A tryptophan stood out on the surface we were looking at, its broad indole ring set among helices rich in leucine, valine and alanine. That surface belonged to our target, a DUF1440 domain-containing protein from Rhodothermales. Facing it was a minibinder of 69 residues, with three helices.

Here is the target: MSSSNPSAHLQPSIWKGALAGLIGGLVGTVVKSQAEPILQNLGERWFPPTHAQKERPGADVQGHPDRMPPSYMAQGATDLVGVTLSRDEKLEAQNAIHWTFGTSAGVAYGVLAEVTDAEVGFGIPAAAALFAATHGTTLPAAGLQASPRDMPTAWWVWEFGSHLVYGLTVDLVRRGVRTALG

And here is the starting binder: KLSDDQVESIARAVVDIVKKNDDDGPDGPAAALADVSKTVFTVAFSQPDYTPDDALKLVEALLKLAKKD

Folding the sequences together gives this model.
């Protein structure tokens, strides 16, 4: 039940923002991980990629999970010390990187929402900016992903779309938690 | 993969650090964000076998502890 006093305002609080963002990031990562394969299936049904397109780094999360950027990131880091990860070890490291990134981004967004008007877009502009800063630029520049220009249309449906789902979830959950914290 | 005791311990550590940094943190929100992010980063990397169920249990524990104070 929403408050009957719409003019009431929460006082800014870094710790409440950080905690609400953390919880938002945890839930958002869960929701994104469930939505991503569904979006891949739909996107590939609507816009079928070629076999060659799906072989590109980052282009097929369900078929080539060990070619996703976090898996390359994990193997790249361990290559510096001469260690080769098994496929299962890469996927475990990828899982840890996903939770770390999803929770950290949620914390950052939660704090930002306390000190700016970032929440006005319900997390969508922030998620789009996050996608641009990672999958749009730094990941391909680091050699961890193929260029977005080379990706099939379906990749935009599921990778970009799942980031938008993440951002919306983070913001909606953060709003609910922040209200509960008072 | 996480026991209930592990979830509670992690949640308590996070809440304690988050609340402490709000009151005693360095100047400005950027420093507070950095400290909280380091804590979250450390927790996430210490538990590579995180599952969605573990995450939801952690959410519940965090809410209980945050409301206690």
């Amino acid at each position: 039940m929403s408050s009957s006093n719409p003019s009431a305002h929460l006082q800014p609080s870094i710790w409440k923002g950080a905690l609400a963002g953390l919880i938002g990031g945890l839930v958002g990562t869960v929701v994104k991980s469930q939505a991503e394969p569904i979006l891949q299936n739909l996107g590939e049904r609507w816009f079928p990629p070629t076999h060659a397109q799906k072989e590109r780094p980052g282009a097929d999360v369900q078929g080539h999970p060990d070619r996703m950027p976090p898996s390359y990131m994990a193997q790249g880091a361990t290559d510096l010390v001469g260690v080769t990860l098994s496929r299962d070890e890469k996927l475990e490291a990828q899982n840890a990187i996903h939770w770390t990134f999803g929770t950290s981004a949620g914390v950052a967004y939660g704090v930002l929402a306390e000190v700016t008007d970032a929440e006005v877009g319900f997390g969508i502009p922030a998620a789009a900016a996050l996608f641009a800063a990672t999958h749009g630029t730094t990941l391909p520049a680091a050699g961890l992903q193929a260029s977005p220009r080379d990706m099939p249309t379906a990749w935009w449906v599921w990778e970009f779309g799942s980031h938008l789902v993440y951002g919306l979830t983070v913001d909606l959950v953060r709003r609910g938690v922040r209200t509960a914290l008072g | 993969k996480l026991s209930d005791d592990q979830v509670e311990s992690i949640a308590r550590a996070v809440v304690d650090i988050v609340k402490k940094n709000d009151d005693d943190g360095p100047d400005g929100p950027a420093a507070a964000l950095a400290d909280v992010s380091k804590t979250v980063f450390t927790v996430a990397f210490s538990q590579p076998d995180y599952t969605p169920d573990d995450a939801l249990k952690l959410v519940e524990a965090l809410l209980k502890l945050a409301k206690k104070d």

Every structure and binding effect that follows was computed, and none was measured. Each variant was built on the best design so far, which I'll call the reference, and was compared with it.

## Variant 1: positions 19 and 40

We began with p.Lys19Ile + p.Val40Tyr. The binder's Lys19, in helix 1, lay against target Trp15, while its Val40, in helix 2, met target Leu22 and Thr103. The pair was worth a look, because it was predicted to impair binding, and the starting design remained the reference.

The variant could not be placed reliably on the target, so its contacts were unknown. Tyrosine may have been too bulky for a spot that held valine, but either replacement could have been responsible.

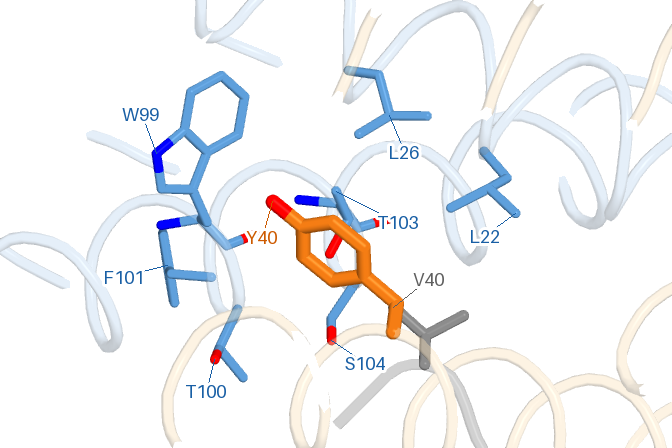
The p.Val40Tyr replacement, overlaid on the earlier design's pose, with the old side chain in gray, the new one in orange, and target Leu22, Leu26, Trp99, Thr100, Phe101, Thr103 and Ser104 in blue. These views use one predicted model apiece and draw its polar contacts as dashes; some don't hold up in repeat predictions, and the text doesn't count them.

## Variant 2: position 59

Next came p.Val59Ala, in helix 3, where the valine touched target Ile23 and Leu26. The binder bearing this replacement was predicted to stick better than the reference, and took its place.

The alanine kept only Leu26, and the binder's Leu63 also let go of target Ile23 and Val177. Lost contacts hardly explain a gain, although a smaller side chain may have let the helix settle more comfortably.

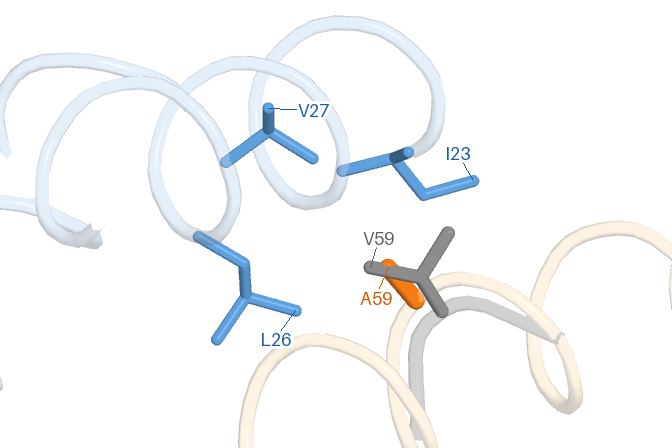
The p.Val59Ala replacement beside target Ile23, Leu26 and Val27.

## Variant 3: position 23

With p.Asp23Ser we moved to a loop, where the aspartate had no lasting contact with the target. This replacement was expected to leave affinity intact, and it was not carried forward. Serine found no steady partner either, so the negative charge here probably mattered little to the interface.

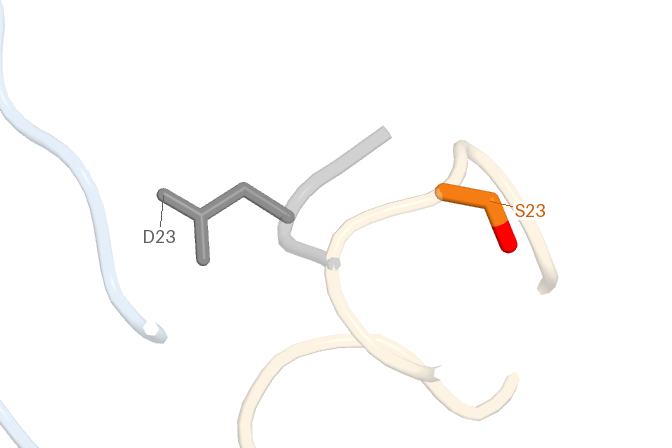
The p.Asp23Ser replacement, with the old binder overlaid on the new pose and no target residue near enough to draw.

## Variant 4: positions 44 and 50

Then came p.Ala44Thr + p.Tyr50Phe. The binder's Ala44, in helix 2, rested on target Thr100. Its Tyr50, in the following loop, leaned on target Trp99, our opening tryptophan, and made backbone hydrogen bonds to that residue and to target Asn95. Given both replacements, the binder was predicted to bind better, and it became the reference.

Thr44 now touched target Trp99 and hydrogen-bonded to Thr100. Phe50 lay against target Leu26 and Trp99, keeping the backbone bond to Asn95, and the binder's Pro52 reached the tryptophan too. Threonine plausibly offered a hydroxyl to a polar neighbor while phenylalanine suited the greasy patch alongside, but the credit belonged to the pair.

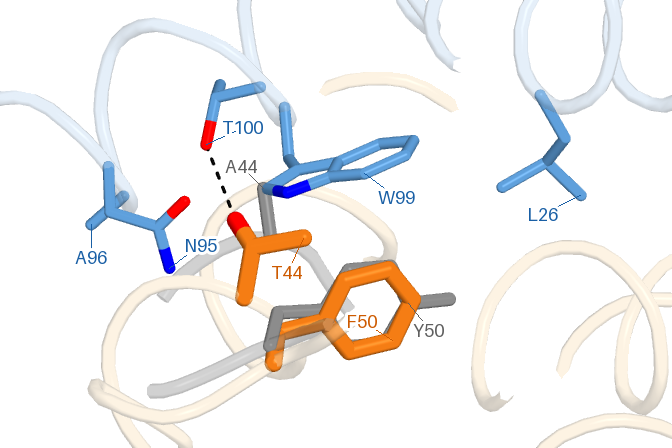
The p.Ala44Thr + p.Tyr50Phe replacements with target Leu26, Asn95, Ala96, Trp99 and Thr100.

## Variant 5: positions 18 and 55

In p.Val18Phe + p.Ala55Leu, both side chains grew. The valine, in helix 1, had touched target Trp15, and the alanine, in helix 3, target Leu26 and Trp99. After these replacements, the modelled binder held on far more loosely than the reference, which we kept.

Phe18 had left Trp15 for target Ala18, Leu19 and Leu22, and Leu55 had added target Val30. Meanwhile, the hydrogen bonds from binder Thr44 to target Thr100 and from binder Phe50 to target Asn95 disappeared. The extra bulk seemed to have disturbed the fit, though this variant alone could not tell us which position was at fault.

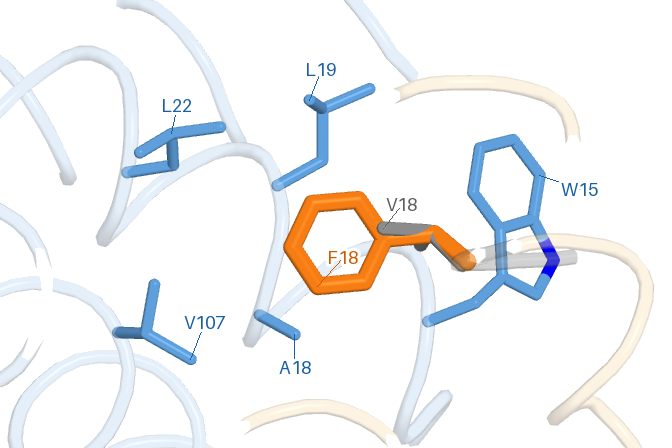
The p.Val18Phe replacement among target Trp15, Ala18, Leu19, Leu22 and Val107.

## Variant 6: position 55

Here p.Ala55Leu came alone, replacing the methyl group that sat against target Leu26 and Trp99. In this variant, predicted recognition of the target was far poorer, and the reference stood.

Leucine kept the same partners, but binder Val40 lost target Leu22 and Thr103, and binder Thr44 slipped from target Trp99 toward Ala96. So the leucine was enough to cause a large loss, perhaps by acting as a wedge that displaced helix 2.

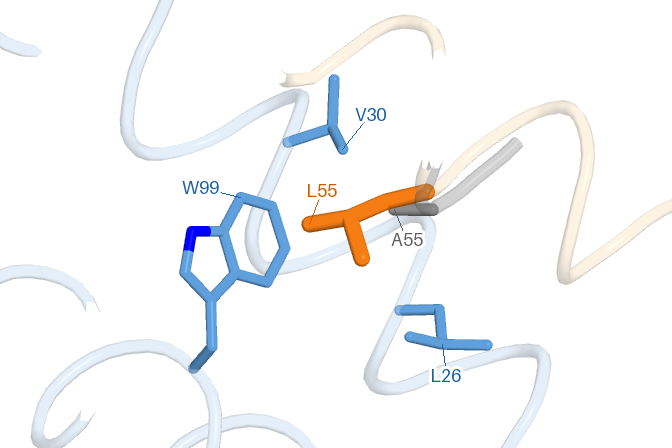
The p.Ala55Leu replacement with target Leu26, Val30 and Trp99.

## Variant 7: position 55 again

With p.Ala55Phe, an aromatic ring replaced that same alanine beside target Leu26 and Trp99. It deserved a look, because it too impaired predicted binding, though less severely, and it was dropped.

The ring retained both partners, while binder Thr44 lost its hydrogen bond to target Thr100 and binder Val40 lost target Leu22. Since phenylalanine cost less than leucine, the penalty did not simply follow volume. Still, both results suggested a space best suited to a small residue.

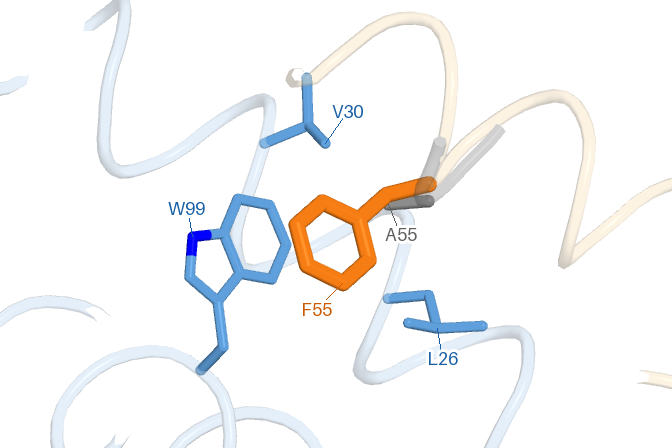
The p.Ala55Phe replacement with target Leu26, Val30 and Trp99.

## Variant 8: positions 45 and 48

Next was p.Phe45Asp + p.Pro48Val. The phenylalanine, in helix 2, only grazed target Ala96. The loop proline rested on target Glu92 and made a backbone hydrogen bond to Asn95. The binder bearing this pair was predicted to stick far worse than the reference, and we left it behind.

Asp45 still brushed target Ala96 and Val48 still met Glu92, but the bond to Asn95 was gone. Proline's rigidity may have held the loop in position, and a carboxylate may have been unwelcome near a largely nonpolar surface. We could not separate those effects.

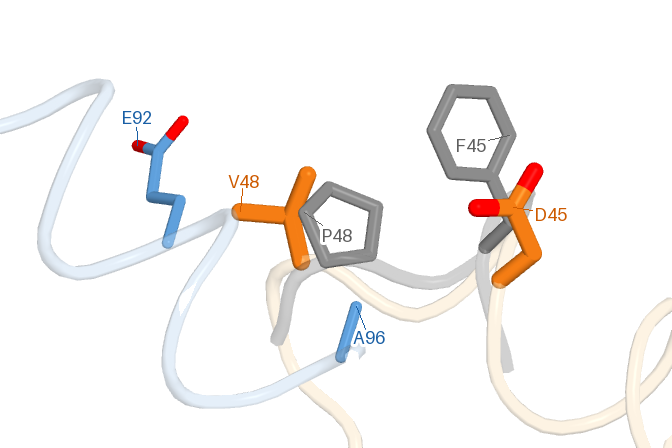
The p.Phe45Asp + p.Pro48Val replacements beside target Glu92 and Ala96.

## Variant 9: positions 33 and 58

In p.Leu33Asn + p.Leu58Lys, leucines gave way to polar residues. The binder's Leu33, in helix 2, had covered target Val107 and Ala108, and its Leu58, in helix 3, target Leu26. These replacements were expected to lower affinity sharply, so the reference stayed.

Asn33 kept only target Ala108, and Lys58 scarcely reached Leu26. Amides and charged groups give up water reluctantly, and these hydrophobic patches probably offered little in return.

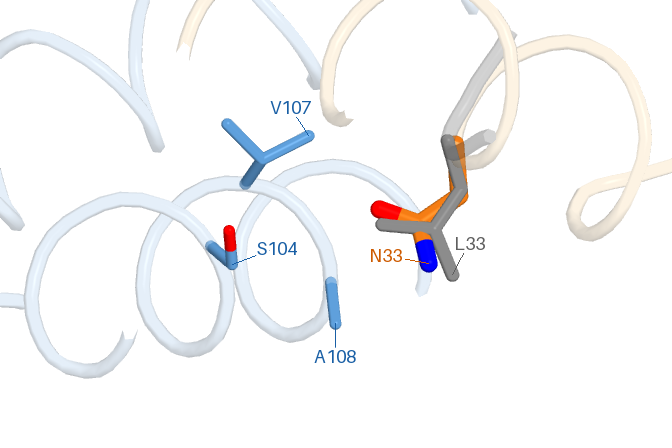
The p.Leu33Asn replacement with target Ser104, Val107 and Ala108.

## Variant 10: positions 45 and 50

Then we had p.Phe45Met + p.Phe50Leu. The binder's Phe45 skimmed target Ala96, while its Phe50 touched target Leu26 and Trp99 and bonded through its backbone to Asn95. Given this pair, the binder was predicted to bind about the same, and the reference did not change.

Met45 sat more fully on target Ala96. Leu50 lost Leu26 but stayed on Trp99, with backbone bonds to both Asn95 and Trp99. Apparently neither ring was indispensable when another hydrophobic side chain stood in, although a gain at one position could have hidden a loss at the other.

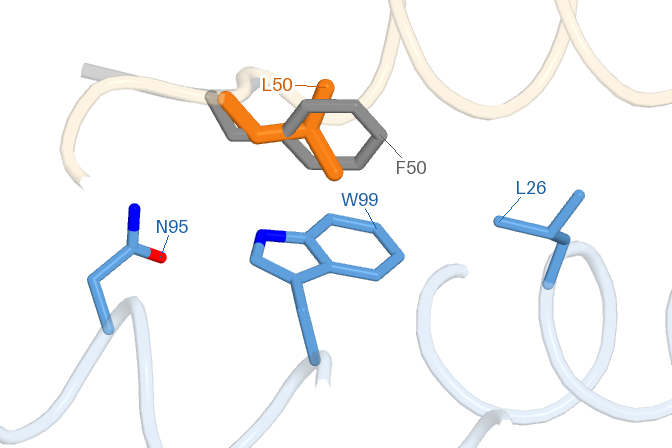
The p.Phe50Leu replacement with target Leu26, Asn95 and Trp99.

## Variant 11: position 37

The replacement p.Ser37Val changed a helix 2 serine that only just reached target Ser104. Afterward, the modelled binder held on about as tightly as the reference, and the serine was retained. Valine made the same glancing contact, while binder Leu33 lost target Ala108. The serine's hydroxyl seemed to contribute little.

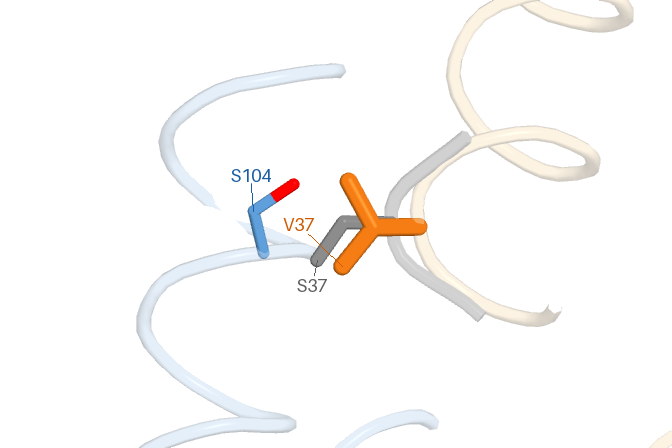
The p.Ser37Val replacement beside target Ser104.

## Variant 12: positions 44 and 50 again

With p.Thr44Val + p.Phe50Tyr, one binder position lost a hydroxyl and another regained one. Both old residues touched target Trp99. The threonine also hydrogen-bonded to target Thr100, and the phenylalanine met Leu26 and bonded to Asn95. In this variant, computed recognition was poorer, and neither replacement was kept.

Val44 and Tyr50 held on only to the tryptophan. Valine resembles threonine in shape but cannot make its side-chain hydrogen bond, and tyrosine may have suited target Leu26 less well. That agreed with variant 4, though once again the positions had changed together.

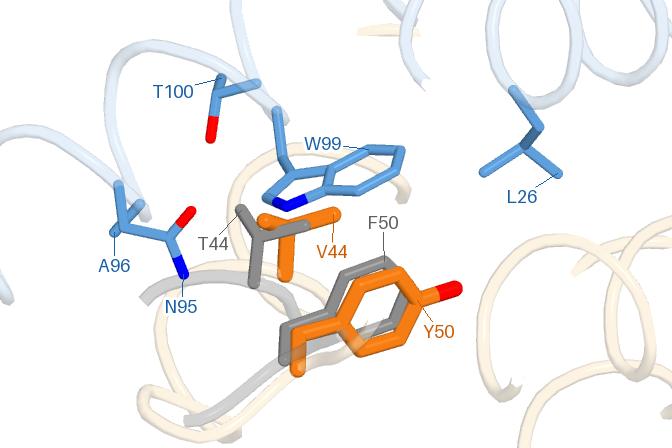
The p.Thr44Val + p.Phe50Tyr replacements with target Leu26, Asn95, Ala96, Trp99 and Thr100.

## Variant 13: positions 45 and 58

In p.Phe45Val + p.Leu58Asn, the outgoing phenylalanine had lightly touched target Ala96, and the leucine had rested on target Leu26. The pair merited attention, because it greatly impaired predicted binding, and it was set aside.

Neither new residue kept a steady contact. The whole binder shifted, losing its hydrogen bonds to target Thr100 and Asn95. As in variant 9, a polar residue at binder position 58 accompanied a large loss, which suggested that target Leu26 needed nonpolar cover. Neither variant tested that in isolation.

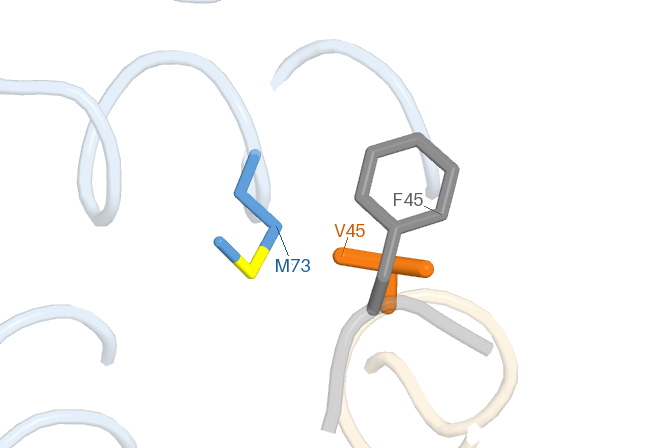
The p.Phe45Val replacement near target Met73, with the old binder overlaid on the new pose.

## Variant 14: position 37 again

With p.Ser37Thr we returned to the serine that brushed target Ser104. The binder bearing threonine was predicted to stick about as well as the reference, which stayed in place. Just as with valine, the contact remained faint and binder Leu33 lost target Ala108. This position appeared indifferent among the small side chains tried.

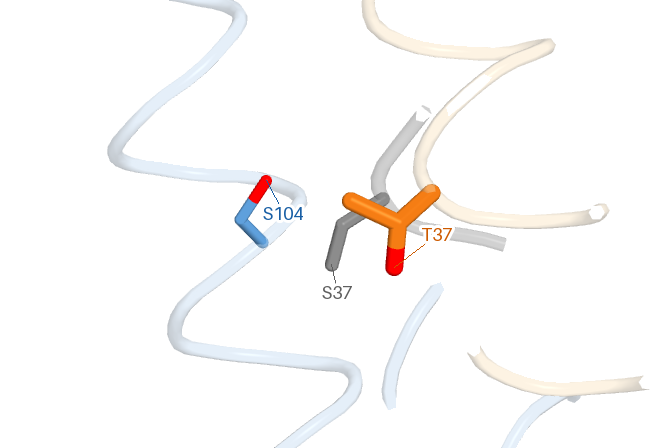
The p.Ser37Thr replacement beside target Ser104.

## Variant 15: positions 18 and 33

In p.Val18Ala + p.Leu33Phe, one side chain shrank and the other grew. The valine had lain against target Trp15, and the leucine against target Val107 and Ala108. Together these replacements were expected to raise affinity greatly, and the variant became the reference.

Phe33 spread across target Ser104, Val107 and Ala108. The binder's Ala18 hardly touched target Trp15, and its Val15 picked up target Leu19 as its Ala66 let go. The ring may have covered this shallow patch more fully while the alanine eased the fit of helix 1, but neither was tested alone.

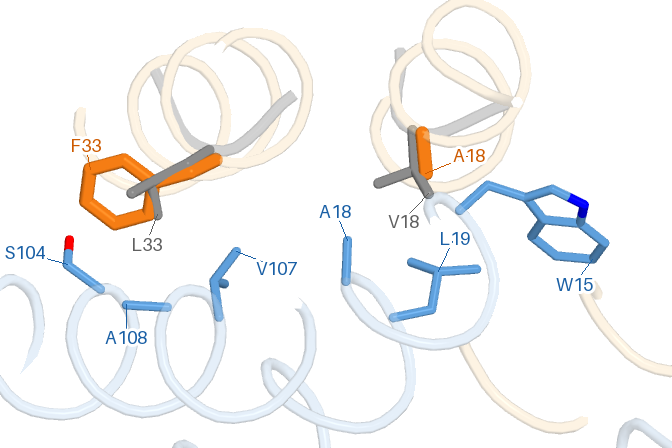
The p.Val18Ala + p.Leu33Phe replacements with target Trp15, Ala18, Leu19, Ser104, Val107 and Ala108.

## Variant 16: position 18

The replacement p.Ala18Met lengthened the binder's new alanine, which had only grazed target Trp15. Given methionine, the binder was predicted to bind far worse, so the alanine stayed.

Met18 reached target Ala18, Leu19 and Leu22, as phenylalanine had in variant 5. At the same time, binder Val15 lost target Leu19 and binder Val40 lost target Leu22. The long side chain probably gained its contacts by crowding out residues that already fitted there.

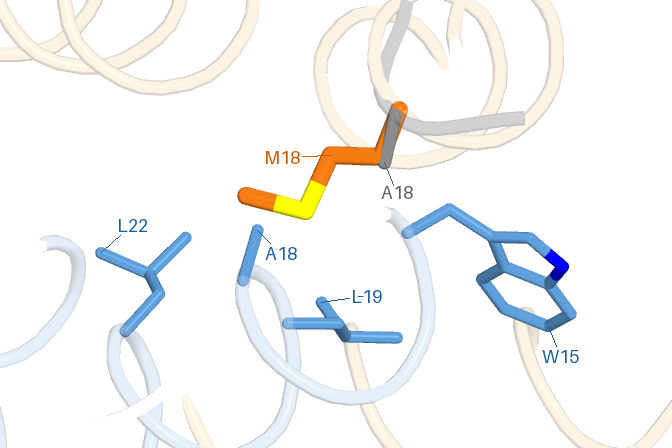
The p.Ala18Met replacement among target Trp15, Ala18, Leu19 and Leu22.

## What this target wanted

The best design overall was variant 15, predicted to bind far better than the start, with a confidently modelled interface. It carried p.Val18Ala + p.Leu33Phe + p.Ala44Thr + p.Tyr50Phe + p.Val59Ala.

Here is its sequence: KLSDDQVESIARAVVDIAKKNDDDGPDGPAAAFADVSKTVFTVTFSQPDFTPDDALKLAEALLKLAKKD

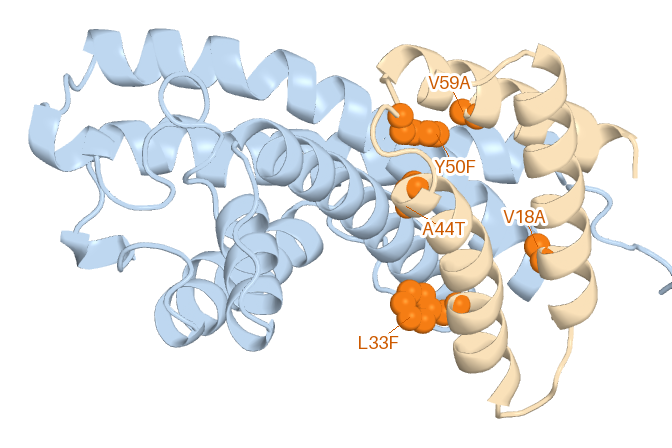
The whole final complex, with the target in pale blue, the binder in pale orange, and side chains that differ from the start as orange spheres.

The predictions favored close hydrophobic cover of target Trp99 and Leu26. On the binder, that meant a nonpolar residue such as phenylalanine at 50, proline at 52, leucine at 58, and small alanines at 55 and 59. Beside this core, they favored threonine at 44 and proline at 48, with hydrogen bonds to target Thr100 and Asn95 respectively. Elsewhere on helix 2, the preferred design had phenylalanine at 33, a compact valine at 40 and a sizable hydrophobic residue at 45, while helix 1 had alanine at 18. Several of these preferences rested on paired replacements. Binder positions 23 and 37 tolerated what was tried.

The predictions argued most directly against bulk at binder positions 18 and 55. Less directly, they disfavored polar or charged residues at 33, 45 and 58. Above all, they favored a larger side chain only where it left the surrounding packing and hydrogen bonds largely undisturbed.